# Refining a minibinder against a thermonuclease family protein

The target was a thermonuclease family protein from Roseobacteraceae, possibly a single domain of it. Its site spanned helices, strands and loops, mixing nonpolar side chains with charges and exposed backbone.

Target sequence: MVDGDTLWLGRIKVRLNGIDAPERGQPRFAAATRALRDVTRGQVVTRRLNGEKSYDRYIGSCFVGSVDVAAFVIASGNALDCARYSGGRYRSLETQEARRYITQAPYC

Starting minibinder, 92 residues: QRRRLDELERRLLELLERGDSDSSVVARAIRAMFREARRNGKTLEQAAGKVINFFQVFQRSGRPVKFRDPDGRELDFSEFAKLLAELVRELQ

This is the structural model for those sequences.
């Protein structure tokens, strides 16, 4: 597990599109990493890659059954919607706690 | 209000425990949302609204979550939303 918005799926790294999780050294980094680990741990993860790459990462969405894992991380208070890339898809799921403690990346 | 949130959470989880193959992950999401609601003093309406918003994301992605009533009959999203509204009114 890399962090709250990036995960290993076999031999590839997938960056979850449209989500902004805390970076290492920021508040809630460990909690966000755990949230992504908890929703994917021991589960079959389906990926939907959008054809974009960022250096060593593929960009896309990941699902456990019906559950969008980015939506889970955001709804649990551990990340913010990144509207530049999501079009606002997850904004209604944000929590007061996440907005209080997470500084959004400037590219969102 | 916390007691009412606990009861709403309990009732929602009952609808999922008879459900599909991913009910344990959906249950984790519901528990996380209700933990946040309790922590931040949310009303029953606010907690229910968050649940609706959460599952609407999956509808838009073509991956609707399946809900079942206590008799095991599958509910579509509209039926689920009505049932959730009824639960909120009941617990007010």
């Amino acid at each position: 597990m890399v962090d709250g918005d990036t995960l290993w799926l076999g031999r590839i790294k997938v960056r979850l599109n449209g989500i902004d999780a805390p970076e290492r050294g920021q508040p809630r980094f460990a909690a966000a990493t755990r949230a992504l680990r908890d929703v994917t741990r021991g589960q079959v993860v389906t990926r939907r890659l959008n054809g974009e790459k960022s250096y060593d990462r593929y960009i896309g969405s990941c699902f456990v059954g019906s559950v969008d894992v980015a939506a889970f991380v955001i709804a649990s208070g551990n990340a913010l919607d990144c509207a530049r890339y999501s079009g606002g898809r997850y904004r209604s799921l944000e929590t007061q706690e996440a907005r209080r403690y997470i500084t959004q990346a400037p590219y969102c | 209000q916390r007691r009412r949130l606990d009861e709403l959470e309990r009732r929602l989880l009952e609808l999922l425990e008879r459900g599909d193959s991913d009910s344990s992950v959906v249950a984790r999401a519901i528990r996380a949302m209700f933990r946040e609601a309790r922590r931040n003093g949310k009303t029953l309406e606010q907690a229910a609204g968050k649940v609706i918003n959460f599952f609407q994301v999956f509808q838009r992605s073509g991956r609707p979550v399946k809900f079942r009533d206590p008799d095991g009959r599958e509910l579509d999203f509209s039926e689920f939303a009505k049932l959730l509204a009824e639960l909120v009114r009941e617990l007010q």

Every structure and outcome here was computed rather than measured, with effects on binding inferred from predicted complexes. The binder met the site through helices 2 and 3 and adjoining loops. Each variant was made from, and ranked against, the best design so far, called the working design.

## 1. Positions 25 and 61

With tyrosine in place of Val25 and asparagine in place of Ser61, the variant ranked far lower. Val25, in helix 2, had rested against target Gln43, Val64 and Val67, while Ser61, in helix 3, had only grazed the surface. No reliable binding pose emerged. Tyrosine may have been too bulky, but neither mutation was tested alone.

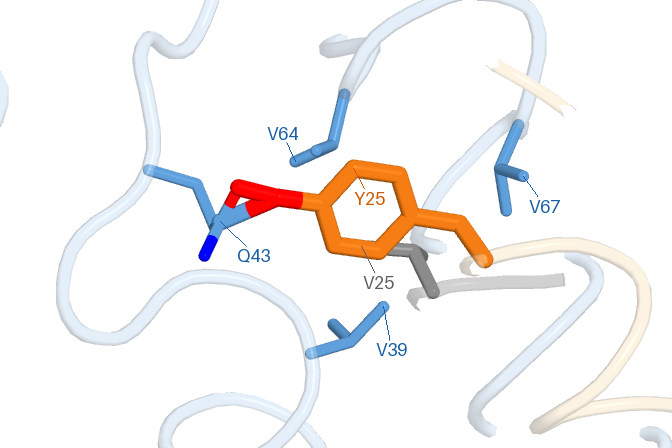
Tyrosine (orange) in place of Val25 (gray), with target Val39, Gln43, Val64 and Val67 (blue). The close-ups each come from a single predicted structure, whose polar contacts are dashed; some don't hold up in repeat predictions, and the text doesn't count them.

## 2. Positions 28 and 54

Methionine in place of Arg28 and tryptophan in place of Phe54 ranked lower. Arg28 had contacted target Asp38 and Phe72, and Phe54, in helix 3, had covered target Ala71, Ala75 and Leu93. The new pose was uncertain; the larger ring perhaps fitted that nonpolar patch poorly.

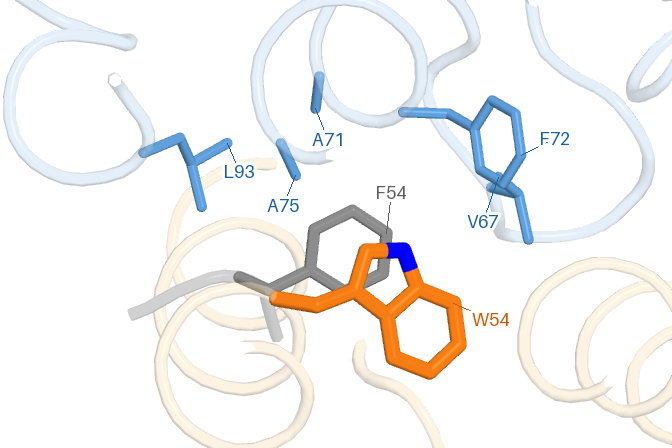
Tryptophan in place of Phe54, with target Ala71, Ala75 and Leu93.

## 3. Positions 22 and 63

Valine in place of Asp22 and histidine in place of Arg63 left the rank about unchanged. Val22 gave up hydrogen bonds to target Ser66, while His63, in a loop, replaced a like-charge approach to target Arg48 with a hydrogen bond. Loss and gain may have cancelled, and neither mutation was kept.

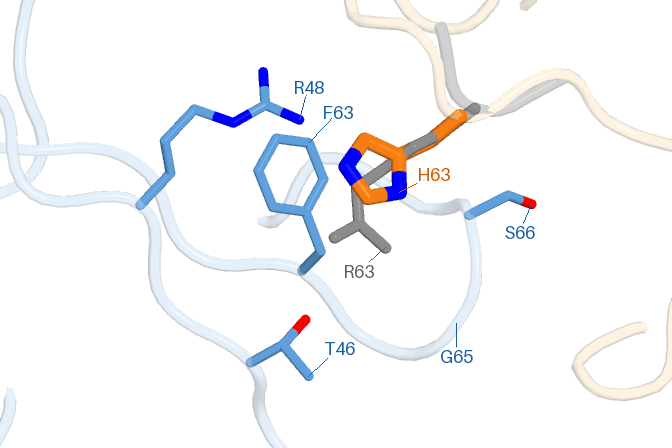
Histidine in place of Arg63, with target Arg48, Phe63 and Ser66.

## 4. Positions 34 and 61

A variant with valine in place of Phe34 and isoleucine in place of Ser61 ranked far lower. It could not be placed confidently on the target. Phe34, in helix 2, had made no steady target contact, so shrinking it may have disturbed the binder's own fold; beta-branched isoleucine could also have fitted badly.

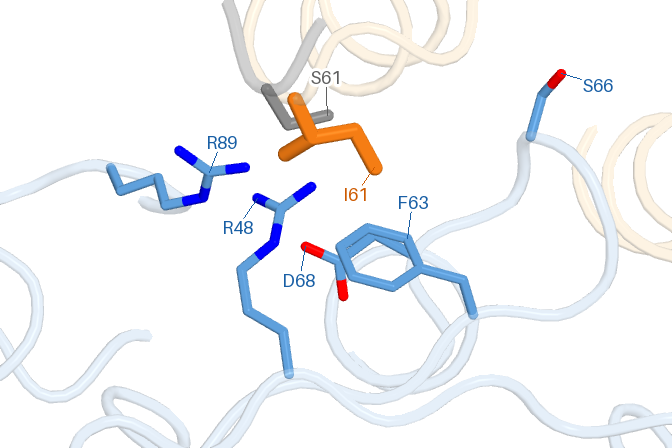
Isoleucine in place of Ser61, overlaid on the earlier pose, with target Arg48, Phe63 and Arg89.

## 5. Positions 28 and 40

Methionine in place of Arg28, with aspartate in place of Asn40, ranked higher. Met28 traded a hydrogen bond to the backbone of target Asp38 for packing across target Asp38, Val39 and Phe72, a largely nonpolar surface suited to its flexible side chain. Further along helix 2, Asp40 hydrogen-bonded to the backbone of target Gln96, which asparagine had scarcely reached. Either could have helped, and both entered the working design.

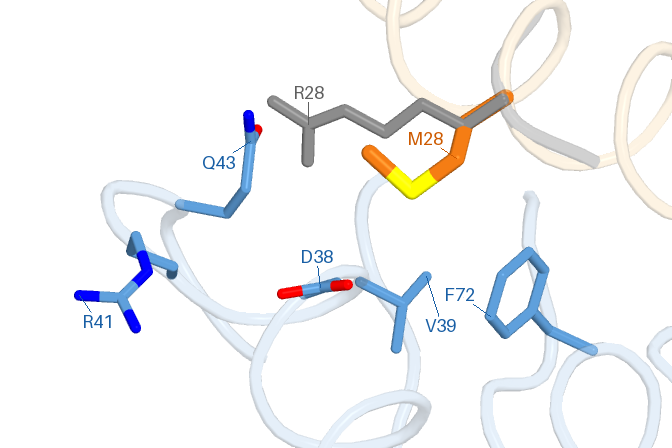
Methionine in place of Arg28, with target Asp38, Val39 and Phe72.

## 6. Positions 63 and 64

With leucine in place of Arg63 and glycine in place of Pro64, the design ranked far lower. Leu63 removed the charge near target Arg48 but lost a hydrogen bond to the backbone of target Gly65, and some helix 2 contacts disappeared. Gly64 kept the backbone hydrogen bond to target Ser66, although exchanging rigid proline for glycine may have loosened the loop.

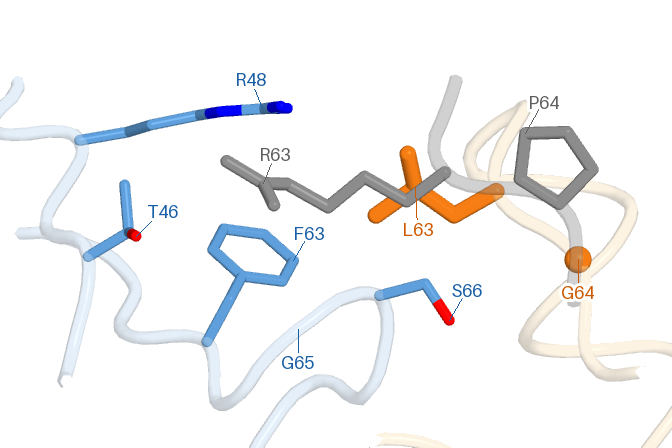
Leucine and glycine in place of Arg63 and Pro64, with target Arg48, Phe63, Gly65 and Ser66.

## 7. Position 53

Alanine in place of Asn53 ranked higher and was carried forward. Asparagine had hydrogen-bonded to target Ser92, whereas alanine only brushed target Ser92 and Leu93. The contacts did not explain the gain; alanine's strong helical preference may have steadied helix 3.

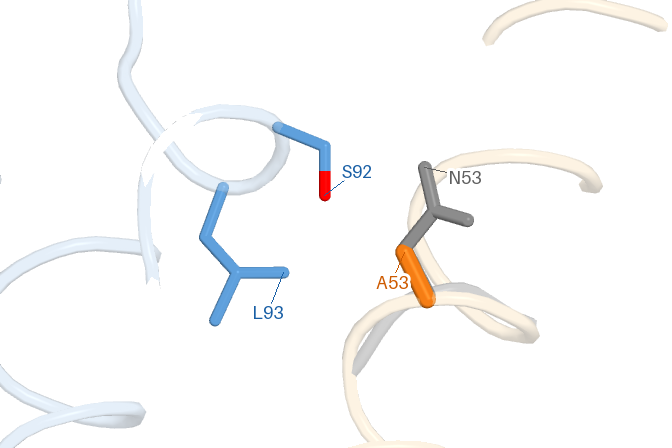
Alanine in place of Asn53, with target Ser92 and Leu93.

## 8. Positions 61 and 65

Leucine in place of both Ser61 and Val65 ranked lower. Leu61 turned a glancing contact into packing against target Phe63 and Asp68, and its backbone hydrogen-bonded to target Arg48. In the loop, Leu65 lost a faint contact with target Ser66. These changes did not readily explain the decline.

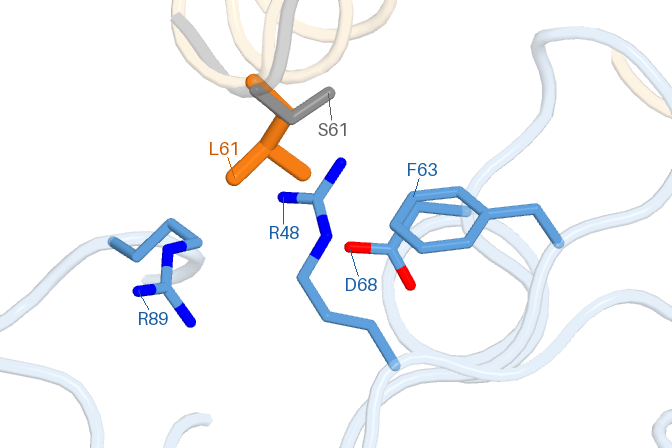
Leucine in place of Ser61, with target Arg48, Phe63 and Asp68.

## 9. Positions 42 and 53

The variant carrying glycine in place of Lys42 and valine in place of Ala53 ranked lower. Gly42 lost a slight loop contact with target Gln96. Val53 leaned on target Leu93, but binder Lys50 ceased to. Valine suits helices less well than alanine, which may have contributed.

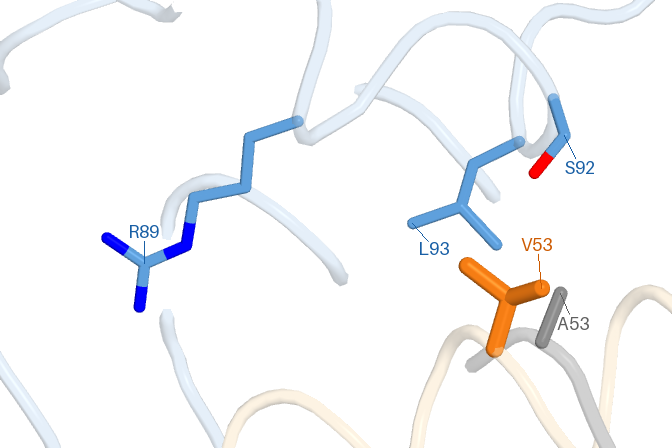
Valine in place of Ala53, with target Arg89, Ser92 and Leu93.

## 10. Positions 29 and 32

Phenylalanine in place of Ala29 and methionine in place of Ala32 ranked far lower. The alanines had lain against target Phe72 and Ser76, respectively, and the variant had no dependable pose. Helix 2 probably ran too close to the target to admit both larger side chains.

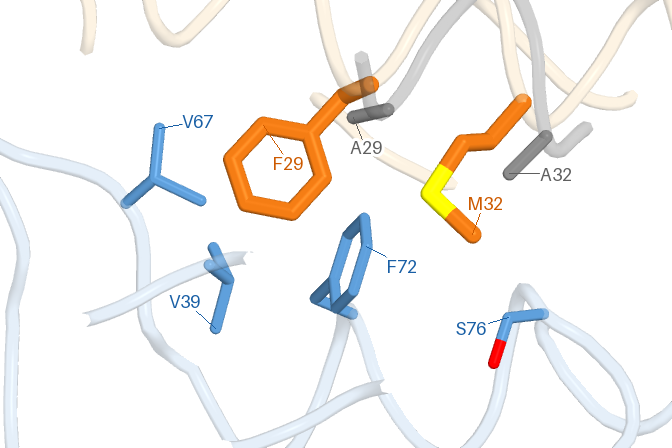
Phenylalanine and methionine in place of Ala29 and Ala32, with target Phe72 and Ser76.

## 11. Positions 36 and 63

With serine in place of Glu36 and tyrosine in place of Arg63, the variant ranked lower. Glu36 had stretched from helix 2 across target Ser76, Gly77 and Thr95; serine hardly reached the surface. Tyr63 replaced a like-charge pairing with a hydrogen bond to target Arg48, but the lost packing may have mattered more.

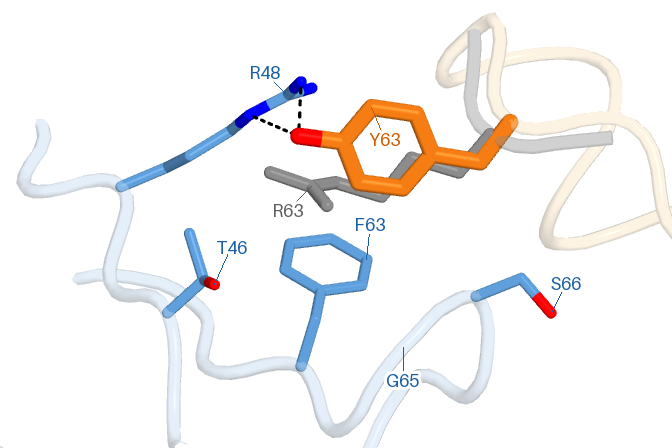
Tyrosine in place of Arg63, with target Arg48 and Phe63.

## 12. Position 61

Leucine in place of Ser61, now alone, ranked lower. As in variant 8, it gained packing against target Phe63 and Asp68 and a backbone hydrogen bond to target Arg48. Added contact was therefore no guarantee of better predicted binding, and the cause remained unclear.

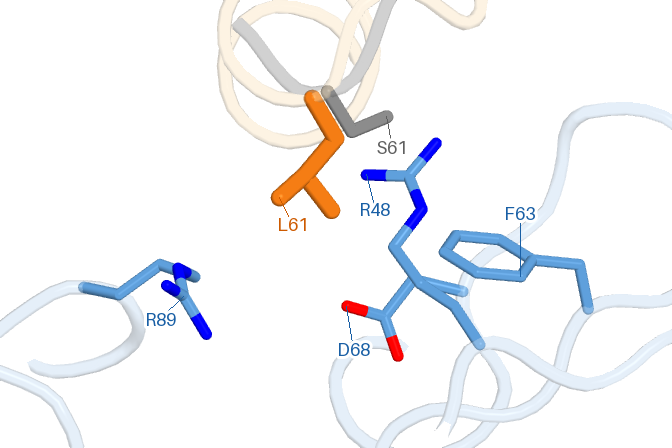
Leucine in place of Ser61, with target Arg48, Phe63, Asp68 and Arg89.

## 13. Positions 58 and 61

Histidine in place of Phe58, with leucine in place of Ser61, ranked far higher, and both joined the working design. His58 preserved ring packing against target Val67 and Asp68 and added a hydrogen bond to the latter's backbone, something a phenyl ring cannot offer. Leu61, one turn along helix 3, now lay against target Asp68 only. Binder Ala32 also gained contact with target Phe72, and binder Lys50 with the backbone of target Ser92. Since Leu61 alone had ranked lower, the gain probably depended on His58, by itself or in partnership with leucine.

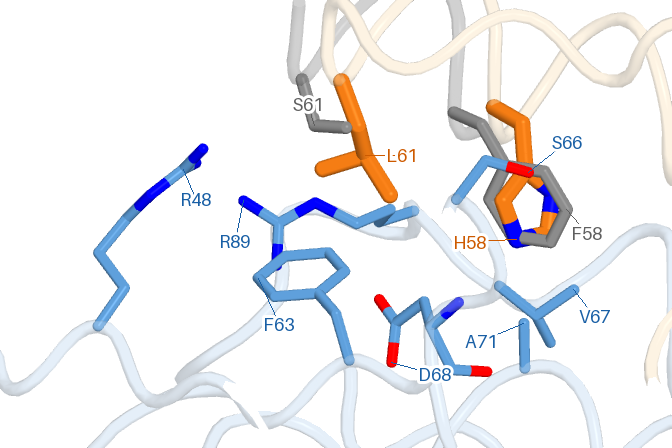
Histidine and leucine in place of Phe58 and Ser61, with target Phe63, Val67 and Asp68.

## 14. Positions 32 and 33

Arginine in place of Ala32 and serine in place of Met33 ranked far lower. Ala32 had nestled against target Phe72 and Ser76, and Met33 against target Ala75. No trustworthy pose remained. Crowding by a long, charged side chain and loss of nonpolar packing were both plausible causes.

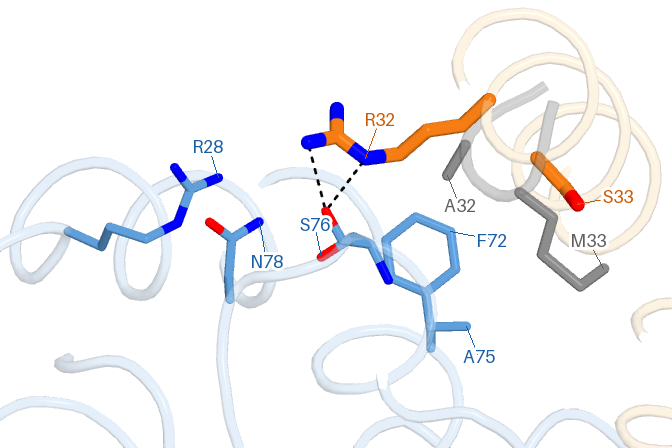
Arginine and serine in place of Ala32 and Met33, with target Phe72, Ala75 and Ser76.

## 15. Positions 25 and 32

With proline in place of Val25 and arginine in place of Ala32, the design ranked far lower. The pose changed: Pro25 lost target Val64 and Val67, while Arg32 left target Phe72 and Ser76 for Ser92 and the like-charged Arg91. Proline may have distorted helix 2, and every variant enlarging position 32 had fared badly, though always alongside another mutation.

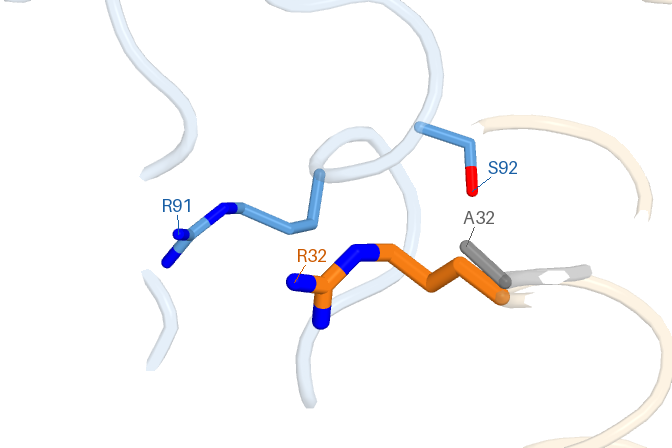
Arginine in place of Ala32, with the old binder overlaid on the new pose beside target Arg91 and Ser92.

## 16. Position 28

Leucine in place of Met28 ranked about the same and was not adopted. It retained contact with target Val39 and Phe72 but not Asp38, suggesting that covering the nonpolar pair was this position's main role.

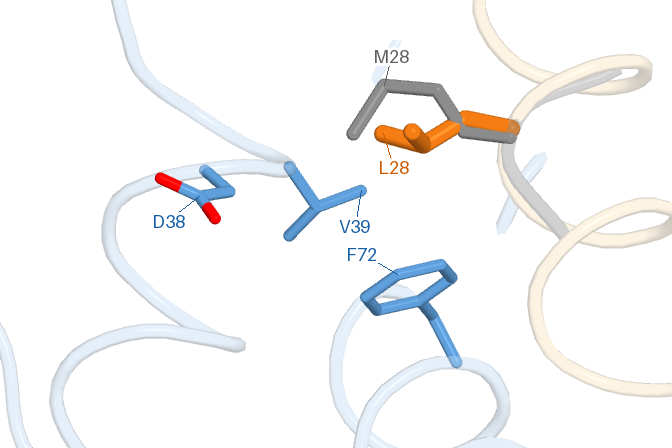
Leucine in place of Met28, with target Asp38, Val39 and Phe72.

## What the predictions favored

Variant 13 was the best design, ranking far higher than the start, with a confidently predicted interface. It carried Met28, Asp40, Ala53, His58 and Leu61.

Final sequence: QRRRLDELERRLLELLERGDSDSSVVAMAIRAMFREARRDGKTLEQAAGKVIAFFQVHQRLGRPVKFRDPDGRELDFSEFAKLLAELVRELQ

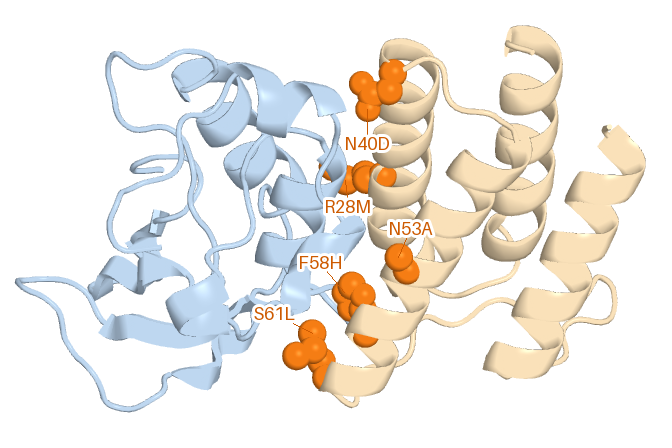
The final complex, with the target pale blue, the binder pale orange and mutated side chains as orange spheres.

Along binder helix 2, the predictions favored a close nonpolar fit: Val25 against target Val64 and Val67, methionine or leucine at 28 over target Val39 and Phe72, alanines at 29 and 32 beside target Phe72, and Met33 on target Ala75. Glu36 supplied reach, and Asp40 a hydrogen bond to target Gln96.

Along helix 3, the favored design kept Lys50, Phe54 and Val57 around target Leu93, with a small helix former at 53 and the polar ring of His58 paired with Leu61 at target Asp68.

The predictions disfavored Leu61 while Phe58 remained. Less certainly, because the mutations came in pairs, they argued against added bulk at 25, 29, 32 and 54, smaller side chains at 33, 34 and 36, proline at 25, and glycine at 42 or 64.